# Side-chain edits at a nanobody interface with a DUF1311 protein

The surface covered by the binder is an almost entirely helical face of a DUF1311 domain-containing protein from Xanthomonadaceae. It combines exposed aspartates with a histidine, a phenylalanine and several aliphatic side chains. The binder is a nanobody (VHH). All structures and binding effects described here are computed estimates that would need confirmation by experiment.

Target sequence: MKSFTTLLLLLAGAAHADDHWCDLPRAHPLDAAMAVAMEASGGVTVDMHDAQGVAFDGWDAELNRLYRNVMQQFGDGVRAITLRDAQRAWLAWDRAETRSDLAQQAEGGSSGPLMVTALATQRRRARACTLHDMQGEP

Starting binder sequence: QVQLVESGGGLVQPGGSLRLSCVASGFTLSSYTINWFRQAPGKEREFVAGVKGRLGVTYYADSVKGRFTVSRDDAKNTVYLQMNSLKPEDTGVYYCKRSPSYNDPPLWGQGTQVTVSS

Structure prediction before any mutation:
């Protein structure tokens, strides 16, 4: 059985080196831009919020673009009807998650607003990957 | 034409209160992050408080936490800065800023003067 310390180091290292969005061979442009913007912020809180805002808007747009592409591919049949229902449910869930995150982070101190934004962006990034996979692999 | 217009500044004694308004034209304010900045004479602009668009998340500089509150009225396309327990060091020109987004550059208002003096 691996020690707790060894496991923590392996998880941290593995998460660091090769994680590109949706297991694609190159970093997504939105992730690359976020990394540059966060570095440029120099830890200044308002600049970190601005970088998060750009990333949130970018992933929201990317999510909607991928959704439209899949809907166009699915046409007017039962796949499109059920995906529309699923996306509406996802949006309702996302709003509820944001309300829950706001309540939780109000007890978590000054980093709370950054965390709420990061979580909302990550939900979009993850949903975008699901939609990307629906466009079909060859 | 897109613009931001601040109002509500004025002269107030220490311990007093003011409410600033930032009215947006030409775009839907709630879709953007809006920050308040201030600039005292001879100093650089400094961040005061902000609100993230659709998320509604608010955040504050340490120097104003507990005294200032950002709020928004979507029907009036307006962001407010409620300033309580004002101190002389709060004196300056207050600006609202629409932060940059994926498709849009930053946008600044013209500013409103706040003076806290005996």
């Amino acid at each position: 059985m691996k020690s707790f310390t060894t496991l923590l180091l392996l998880l941290a290292g593995a998460a660091h080196a090769d994680d590109h969005w949706c297991d694609l061979p190159r970093a997504h442009p939105l992730d690359a831009a976020m990394a540059v913007a966060m570095e440029a912020s120099g830890g200044v809180t308002v600049d970190m919020h601005d970088a998060q805002g750009v990333a949130f808007d970018g992933w929201d747009a990317e999510l909607n673009r991928l959704y439209r592409n899949v809907m166009q591919q699915f046409g007017d049949g039962v796949r499109a009807i059920t995906l529309r229902d699923a996306q509406r449910a996802w949006l309702a869930w996302d709003r509820a998650e944001t309300r829950s995150d706001l309540a939780q982070q109000a007890e978590g101190g000054s980093s709370g607003p950054l965390m709420v934004t990061a979580l909302a962006t990550q939900r979009r990034r993850a949903r975008a990957c699901t939609l990307h996979d629906m466009q079909g692999e060859p | 034409q897109v613009q931001l217009v601040e109002s509500g500044g004025g002269l107030v004694q220490p311990g007093g209160s003011l409410r600033l308004s930032c009215v947006a034209s030409g775009f839907t304010l709630s879709s953007y992050t809006i920050n308040w900045f201030r600039q005292a004479p001879g100093k650089e602009r400094e961040f005061v408080a902000g609100v993230k668009g659709r998320l509604g998340v608010t955040y504050y500089a340490d120097s104003v936490k507990g005294r200032f509150t950002v709020s928004r009225d979507d029907a009036k396309n307006t962001v407010y800065l409620q300033m309580n327990s004002l101190k002389p060091e709060d004196t300056g020109v207050y600006y609202c800023k629409r932060s940059p987004s994926y498709n849009d550059p930053p946008l600044w208002g013209q500013g409103t003067q706040v003076t806290v003096s005996s």

Residues are numbered sequentially along each chain rather than by an antibody scheme. Each design is made from, and compared with, the best one so far, called the baseline.

## N35->R

Swapped into the starting binder, N35->R severely impairs predicted binding. N35, in CDR1, hydrogen-bonds to target D50, whereas the arginine variant cannot be placed reliably on the target. Although its charge complements the aspartate, arginine may be too long for the space that asparagine occupies. The edit is dropped.

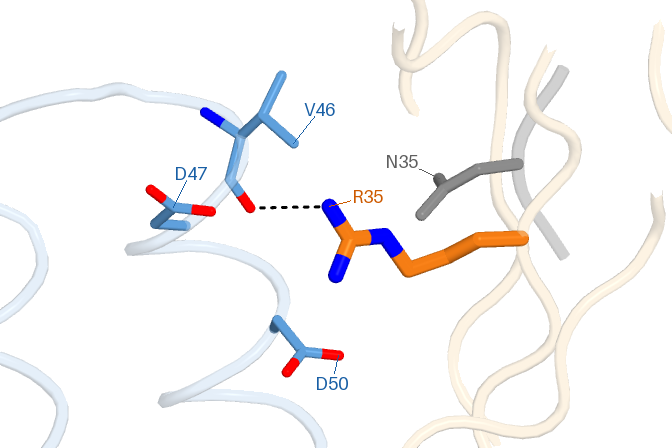
N35->R near target V46, D47 and D50, with the old side chain in gray, the new one in orange and target residues in blue. The close-ups each come from a single predicted structure, whose polar contacts are dashed; only those that persist from model to model count as bonds in the text.

## V57->S

The V57->S form of the binder is predicted to grip the target less tightly. V57, in CDR2, rests against target P113, and with serine the binding arrangement becomes uncertain. A small polar side chain probably covers the nonpolar proline ring less well. Valine stays.

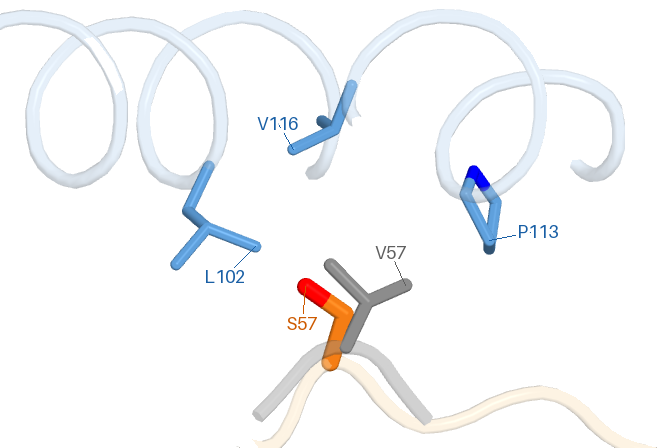
V57->S, superimposed on the earlier pose, with target L102, P113 and V116.

## N35->F + V57->Y

N35->F + V57->Y, in CDR1 and CDR2, strongly disfavors modelled binding. The pair replaces the hydrogen-bond partner of target D50 and the valine against target P113, and no dependable complex emerges. Either aromatic ring could crowd its site, but their effects cannot be separated. Neither is kept.

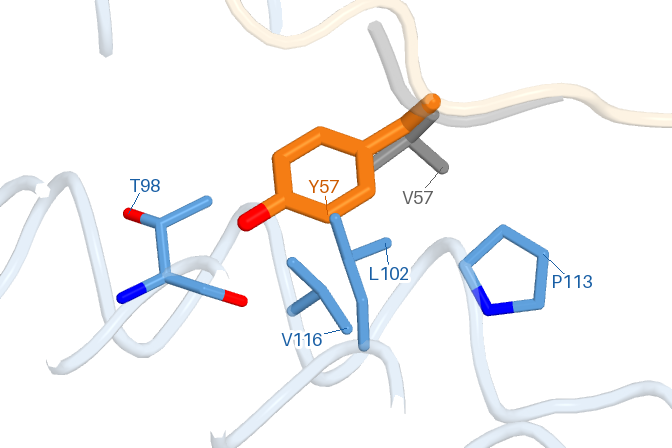
V57->Y, overlaid on the earlier pose, with target T98, L102, P113 and V116.

## S99->Y + Y102->N

In predicted binding, the S99->Y + Y102->N variant falls far short of the baseline. In CDR3, S99 lies against target D50 and hydrogen-bonds to it, while Y102 covers target L30 and G58. The variant's placement is too uncertain to assign new contacts. Added bulk beside the aspartate, loss of the existing aromatic surface, or both may be responsible, and the pair is discarded.

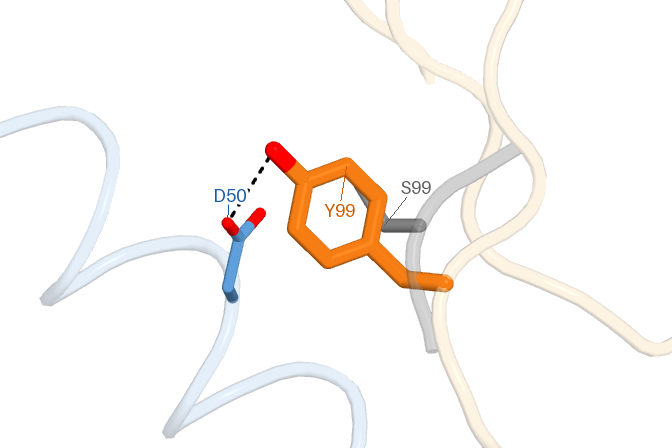
S99->Y beside target D50.

## T58->A

Introduced into the baseline, T58->A leaves computed binding essentially unaltered. This CDR2 residue only grazes target P113, whether it is threonine or alanine, which suggests that the hydroxyl and methyl groups removed contribute little. The starting design remains the baseline.

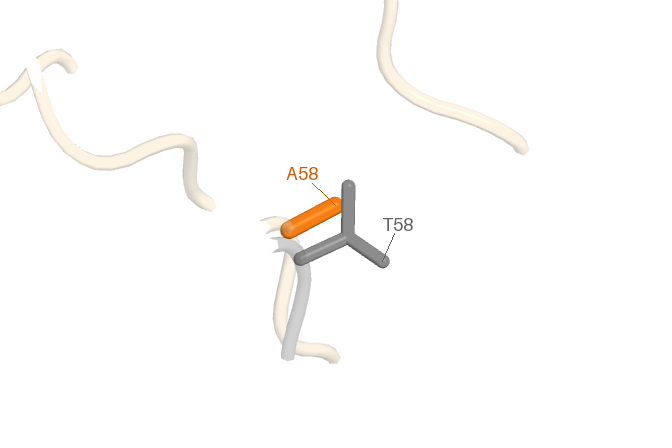
T58->A, with no target residue near enough to be drawn.

## V57->I + S99->R

The V57->I + S99->R form is expected to hold the target far less tightly. Binder V57 meets target P113 and binder S99 hydrogen-bonds to target D50, but the edited binder finds no well-defined position. Isoleucine is a conservative replacement, so arginine is the more natural suspect, particularly as the earlier pair that enlarged binder S99 also fares badly. Neither design isolates that position, however. Both edits are dropped.

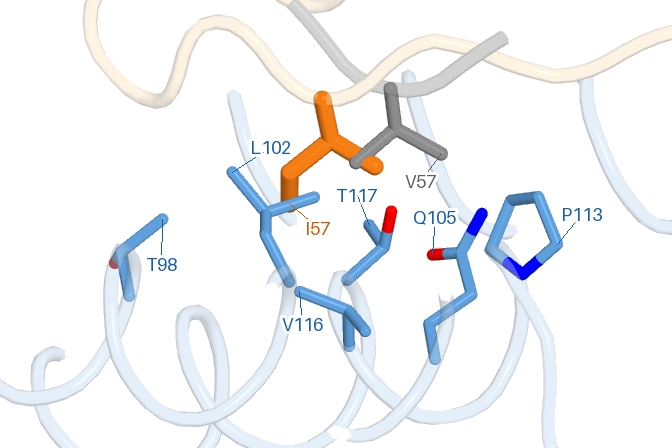
V57->I among target T98, L102, Q105, P113, V116 and T117.

## K97->R

K97->R, within CDR3, strongly favors predicted binding. Arginine preserves the salt bridge that lysine makes with target D50. Around it, binder P100 now settles against the same aspartate and binder Y102 reaches target D57, while binder N35 loses its hydrogen bond to target D50 and binder K52 its packing against target T117.

The planar guanidinium group can engage both oxygens of a carboxylate, so the gain plausibly reflects better salt-bridge geometry and a closer seating of CDR3. K97->R enters the baseline.

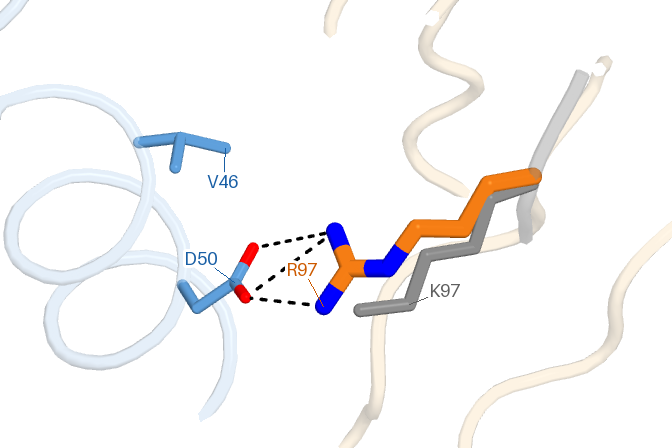
K97->R with target V46 and D50.

## K52->R

The K52->R variant underperforms the new baseline in modelled binding. In CDR2, K52 hydrogen-bonds to target H49, Q52 and T117. Arginine keeps the bonds to H49 and T117, adds one to the H49 backbone and shifts its packing from H49 to T117, but gives up Q52. Binder R54 also loses its salt bridge with target D57. In this setting the polar losses appear to outweigh the gains, and the baseline is unchanged.

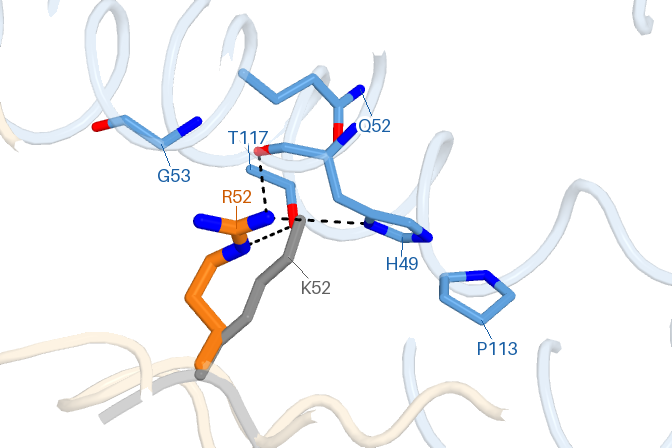
K52->R with target H49, Q52, G53, P113 and T117.

## S101->E

Placed in the baseline, S101->E impairs predicted binding. This CDR3 serine sits at the margin of the interface, just brushing target V54 and D57. Glutamate extends far enough to press against that aspartate, bringing two negative charges together. Repulsion probably costs more than the added contact returns, and serine is retained.

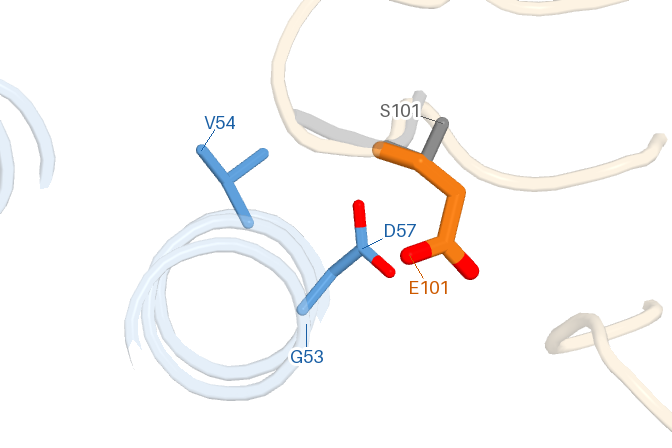
S101->E beside target G53, V54 and D57.

## R54->K

The R54->K form is predicted to grip the target about as tightly as the baseline. R54, in CDR2, forms salt bridges with target D57 and D60. Lysine keeps only the bridge to D60, but also lies against target F56. The conserved charge and new packing may offset the lost bridge. With no clear advantage, the edit is not adopted.

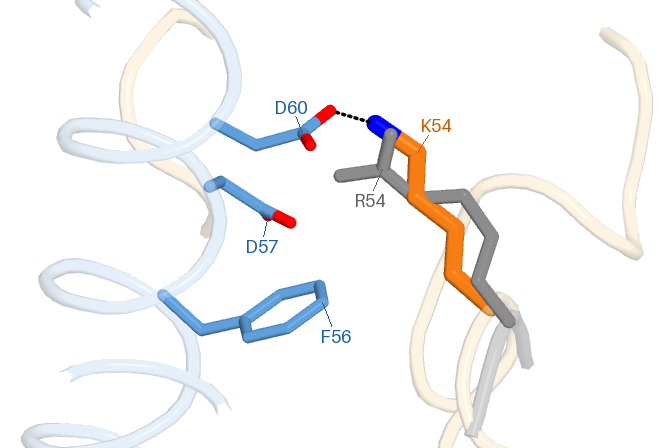
R54->K with target F56, D57 and D60.

## Y59->L

Y59->L, within CDR2, strongly disfavors computed binding. The tyrosine lies against target H49 and P113, and the leucine variant yields no trustworthy complex. Aromatic faces pair well with histidine and proline rings, so hydrophobicity alone seems insufficient here. Tyrosine stays.

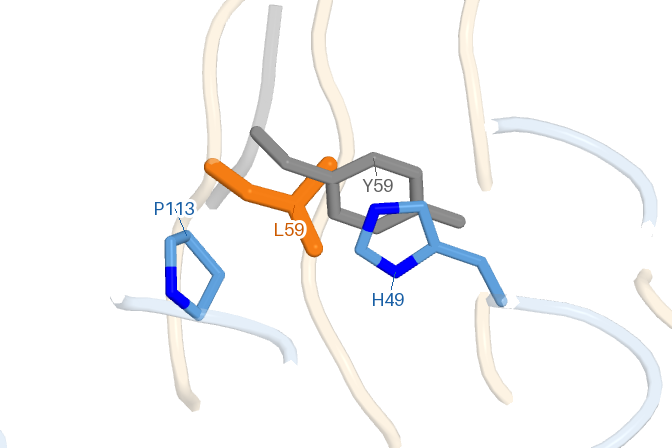
Y59->L beside target H49 and P113.

## Y102->I

The Y102->I variant's predicted binding parallels that of the baseline. The CDR3 tyrosine spans target L30, D57 and G58, whereas isoleucine rests on target V54. One packing arrangement apparently substitutes for another, suggesting that this position does not require a ring. The baseline keeps its tyrosine.

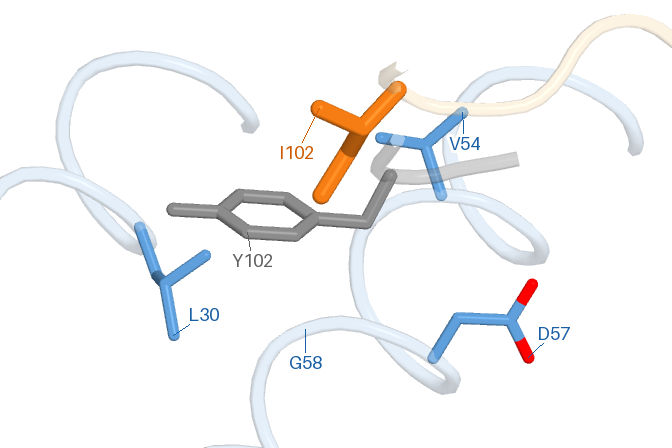
Y102->I with target L30, V54, D57 and G58.

## Y59->T

Swapped into the baseline, Y59->T sharply weakens modelled binding. The edit removes the CDR2 ring that meets target H49 and P113, and the binder again has no reliable orientation. Since small, polar threonine and larger, nonpolar leucine both do badly, the shape and reach of tyrosine are probably what matter. The edit is rejected.

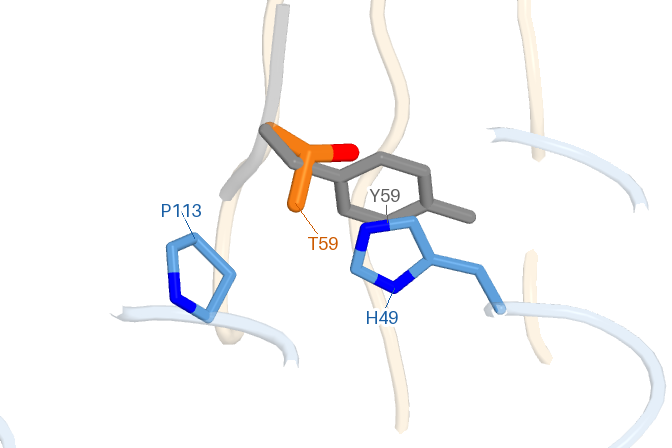
Y59->T, superimposed on the earlier pose, with target H49 and P113.

## G53->F

The G53->F form of the binder is expected to grip the target more tightly. Neither glycine nor phenylalanine makes a persistent target contact from this CDR2 position. Its neighbours do change: binder K52 regains packing against target T117, and binder R54 approaches target R124, a potentially repulsive pairing.

These contacts do not clearly explain the gain. One possibility is that replacing a flexible glycine restricts the loop to a useful conformation. G53->F joins K97->R in the baseline.

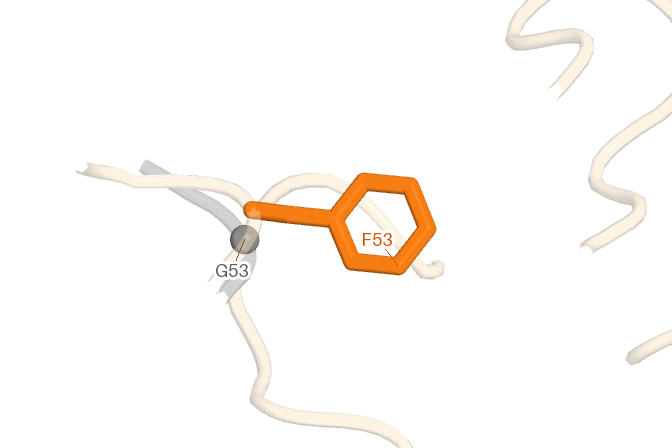
G53->F, with no target residue close enough to appear.

## L55->Y

L55->Y, in the same loop, heavily disfavors predicted binding. Leucine fits against target F56, T117 and A120, while tyrosine lies against target T98 and L102. Binder F53 gains contact with target F56, as does binder P100 with target V54. However, binder R54 loses its salt bridge to target D60, and binder K52 and V57 lose their packing against target T117 and V116, respectively.

Such widespread rearrangement suggests that tyrosine is too large for the leucine site and displaces the loop. Leucine is retained.

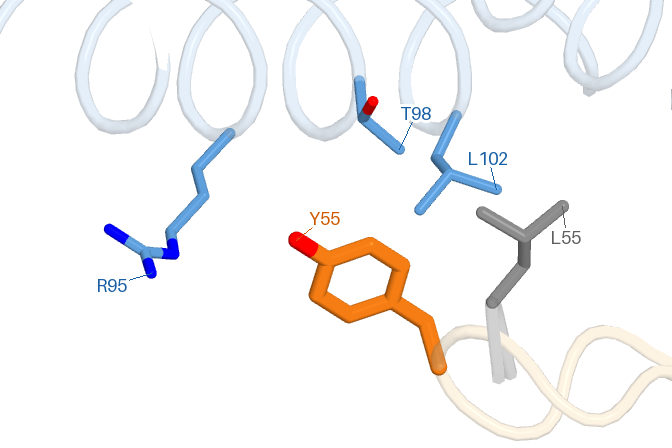
L55->Y, with the old binder overlaid on the new pose, near target R95, T98 and L102.

## K52->R + T58->I

The K52->R + T58->I variant outperforms the baseline in computed binding. Both edits lie in CDR2. In this baseline, binder K52 hydrogen-bonds to target H49 and lies against H49 and T117. Arginine bonds to the H49 backbone and to T117, still resting against the latter. Binder I58, like the threonine before it, only skims target P113, and binder L55 gains contact with target T98.

K52->R alone was unfavorable before G53->F was adopted. Lysine now has no bond to target Q52 to surrender, which may make the exchange less costly, or isoleucine may influence the loop indirectly. Neither edit can be credited separately, and both are carried forward.

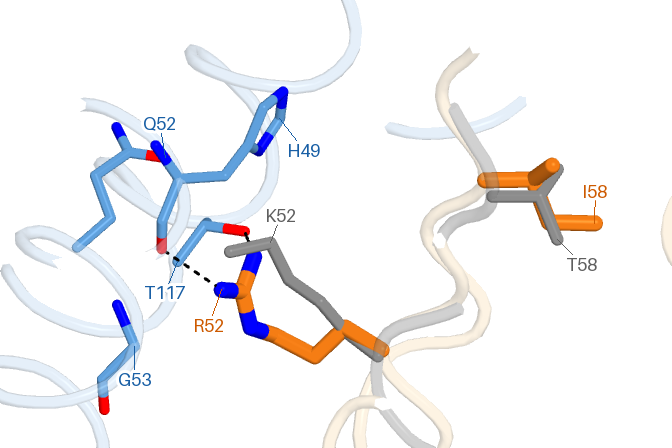
K52->R + T58->I with target H49, Q52, G53 and T117.

## R52->L + Y102->V

Introduced together, R52->L + Y102->V greatly impairs predicted binding. In CDR2, leucine cannot reproduce the arginine's hydrogen bonds to the target H49 backbone and T117, and it scarcely reaches T117. In CDR3, valine trades the tyrosine's broad contact with target L30, D57, G58 and A61 for glancing contact with target V54 and G58.

The earlier tolerance of Y102->I casts suspicion on R52->L, but valine is smaller than isoleucine and may contribute as well. Neither edit is kept.

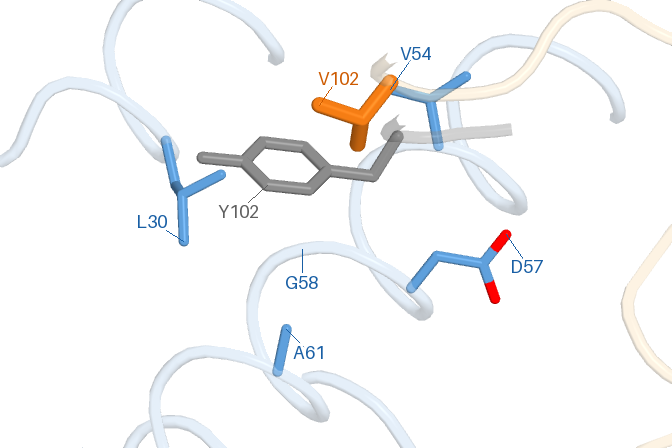
Y102->V with target L30, V54, D57, G58 and A61.

## K52->R + G53->F + T58->I + K97->R

The best design overall carries these four edits. Its predicted binding far exceeds that of the starting binder, and its interface is modelled with confidence.

Final binder sequence: QVQLVESGGGLVQPGGSLRLSCVASGFTLSSYTINWFRQAPGKEREFVAGVRFRLGVIYYADSVKGRFTVSRDDAKNTVYLQMNSLKPEDTGVYYCRRSPSYNDPPLWGQGTQVTVSS

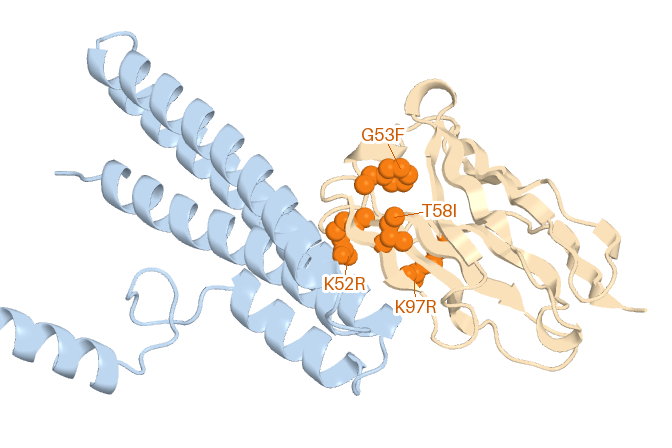
The whole final complex, with the target in pale blue, the binder in pale orange and the side chains that differ from the start as orange spheres.

## What the target asks of a binder

The predictions favor positive charge opposite the target's aspartates. The clearest preference is for arginine over lysine at binder position 97, paired with target D50 and flanked by binder P100. At binder position 54, either arginine or lysine serves target D60. Binder position 52 appears to suit a long hydrogen-bond donor directed at target H49 and T117, with arginine favored over lysine only in the design that also carries F53 and I58. Phenylalanine is preferred to glycine at binder position 53, probably through an indirect effect.

The nonpolar contacts appear to depend on shape. The models favor binder L55 against target F56, T98, T117 and A120, binder V57 against target P113 and V116, and the ring of binder Y59 against target H49 and P113. Framework residues F37 and F47 cover target V46, although no edit tests them. Binder position 102 is more permissive, accepting tyrosine or isoleucine.

The predictions argue against an acidic residue at binder position 101, beside target D57, and against tyrosine at binder position 55, serine at 57 or loss of the ring at 59. Large side chains at binder positions 35 and 99, close to target D50, also look unfavorable, although only N35->R is tested on its own.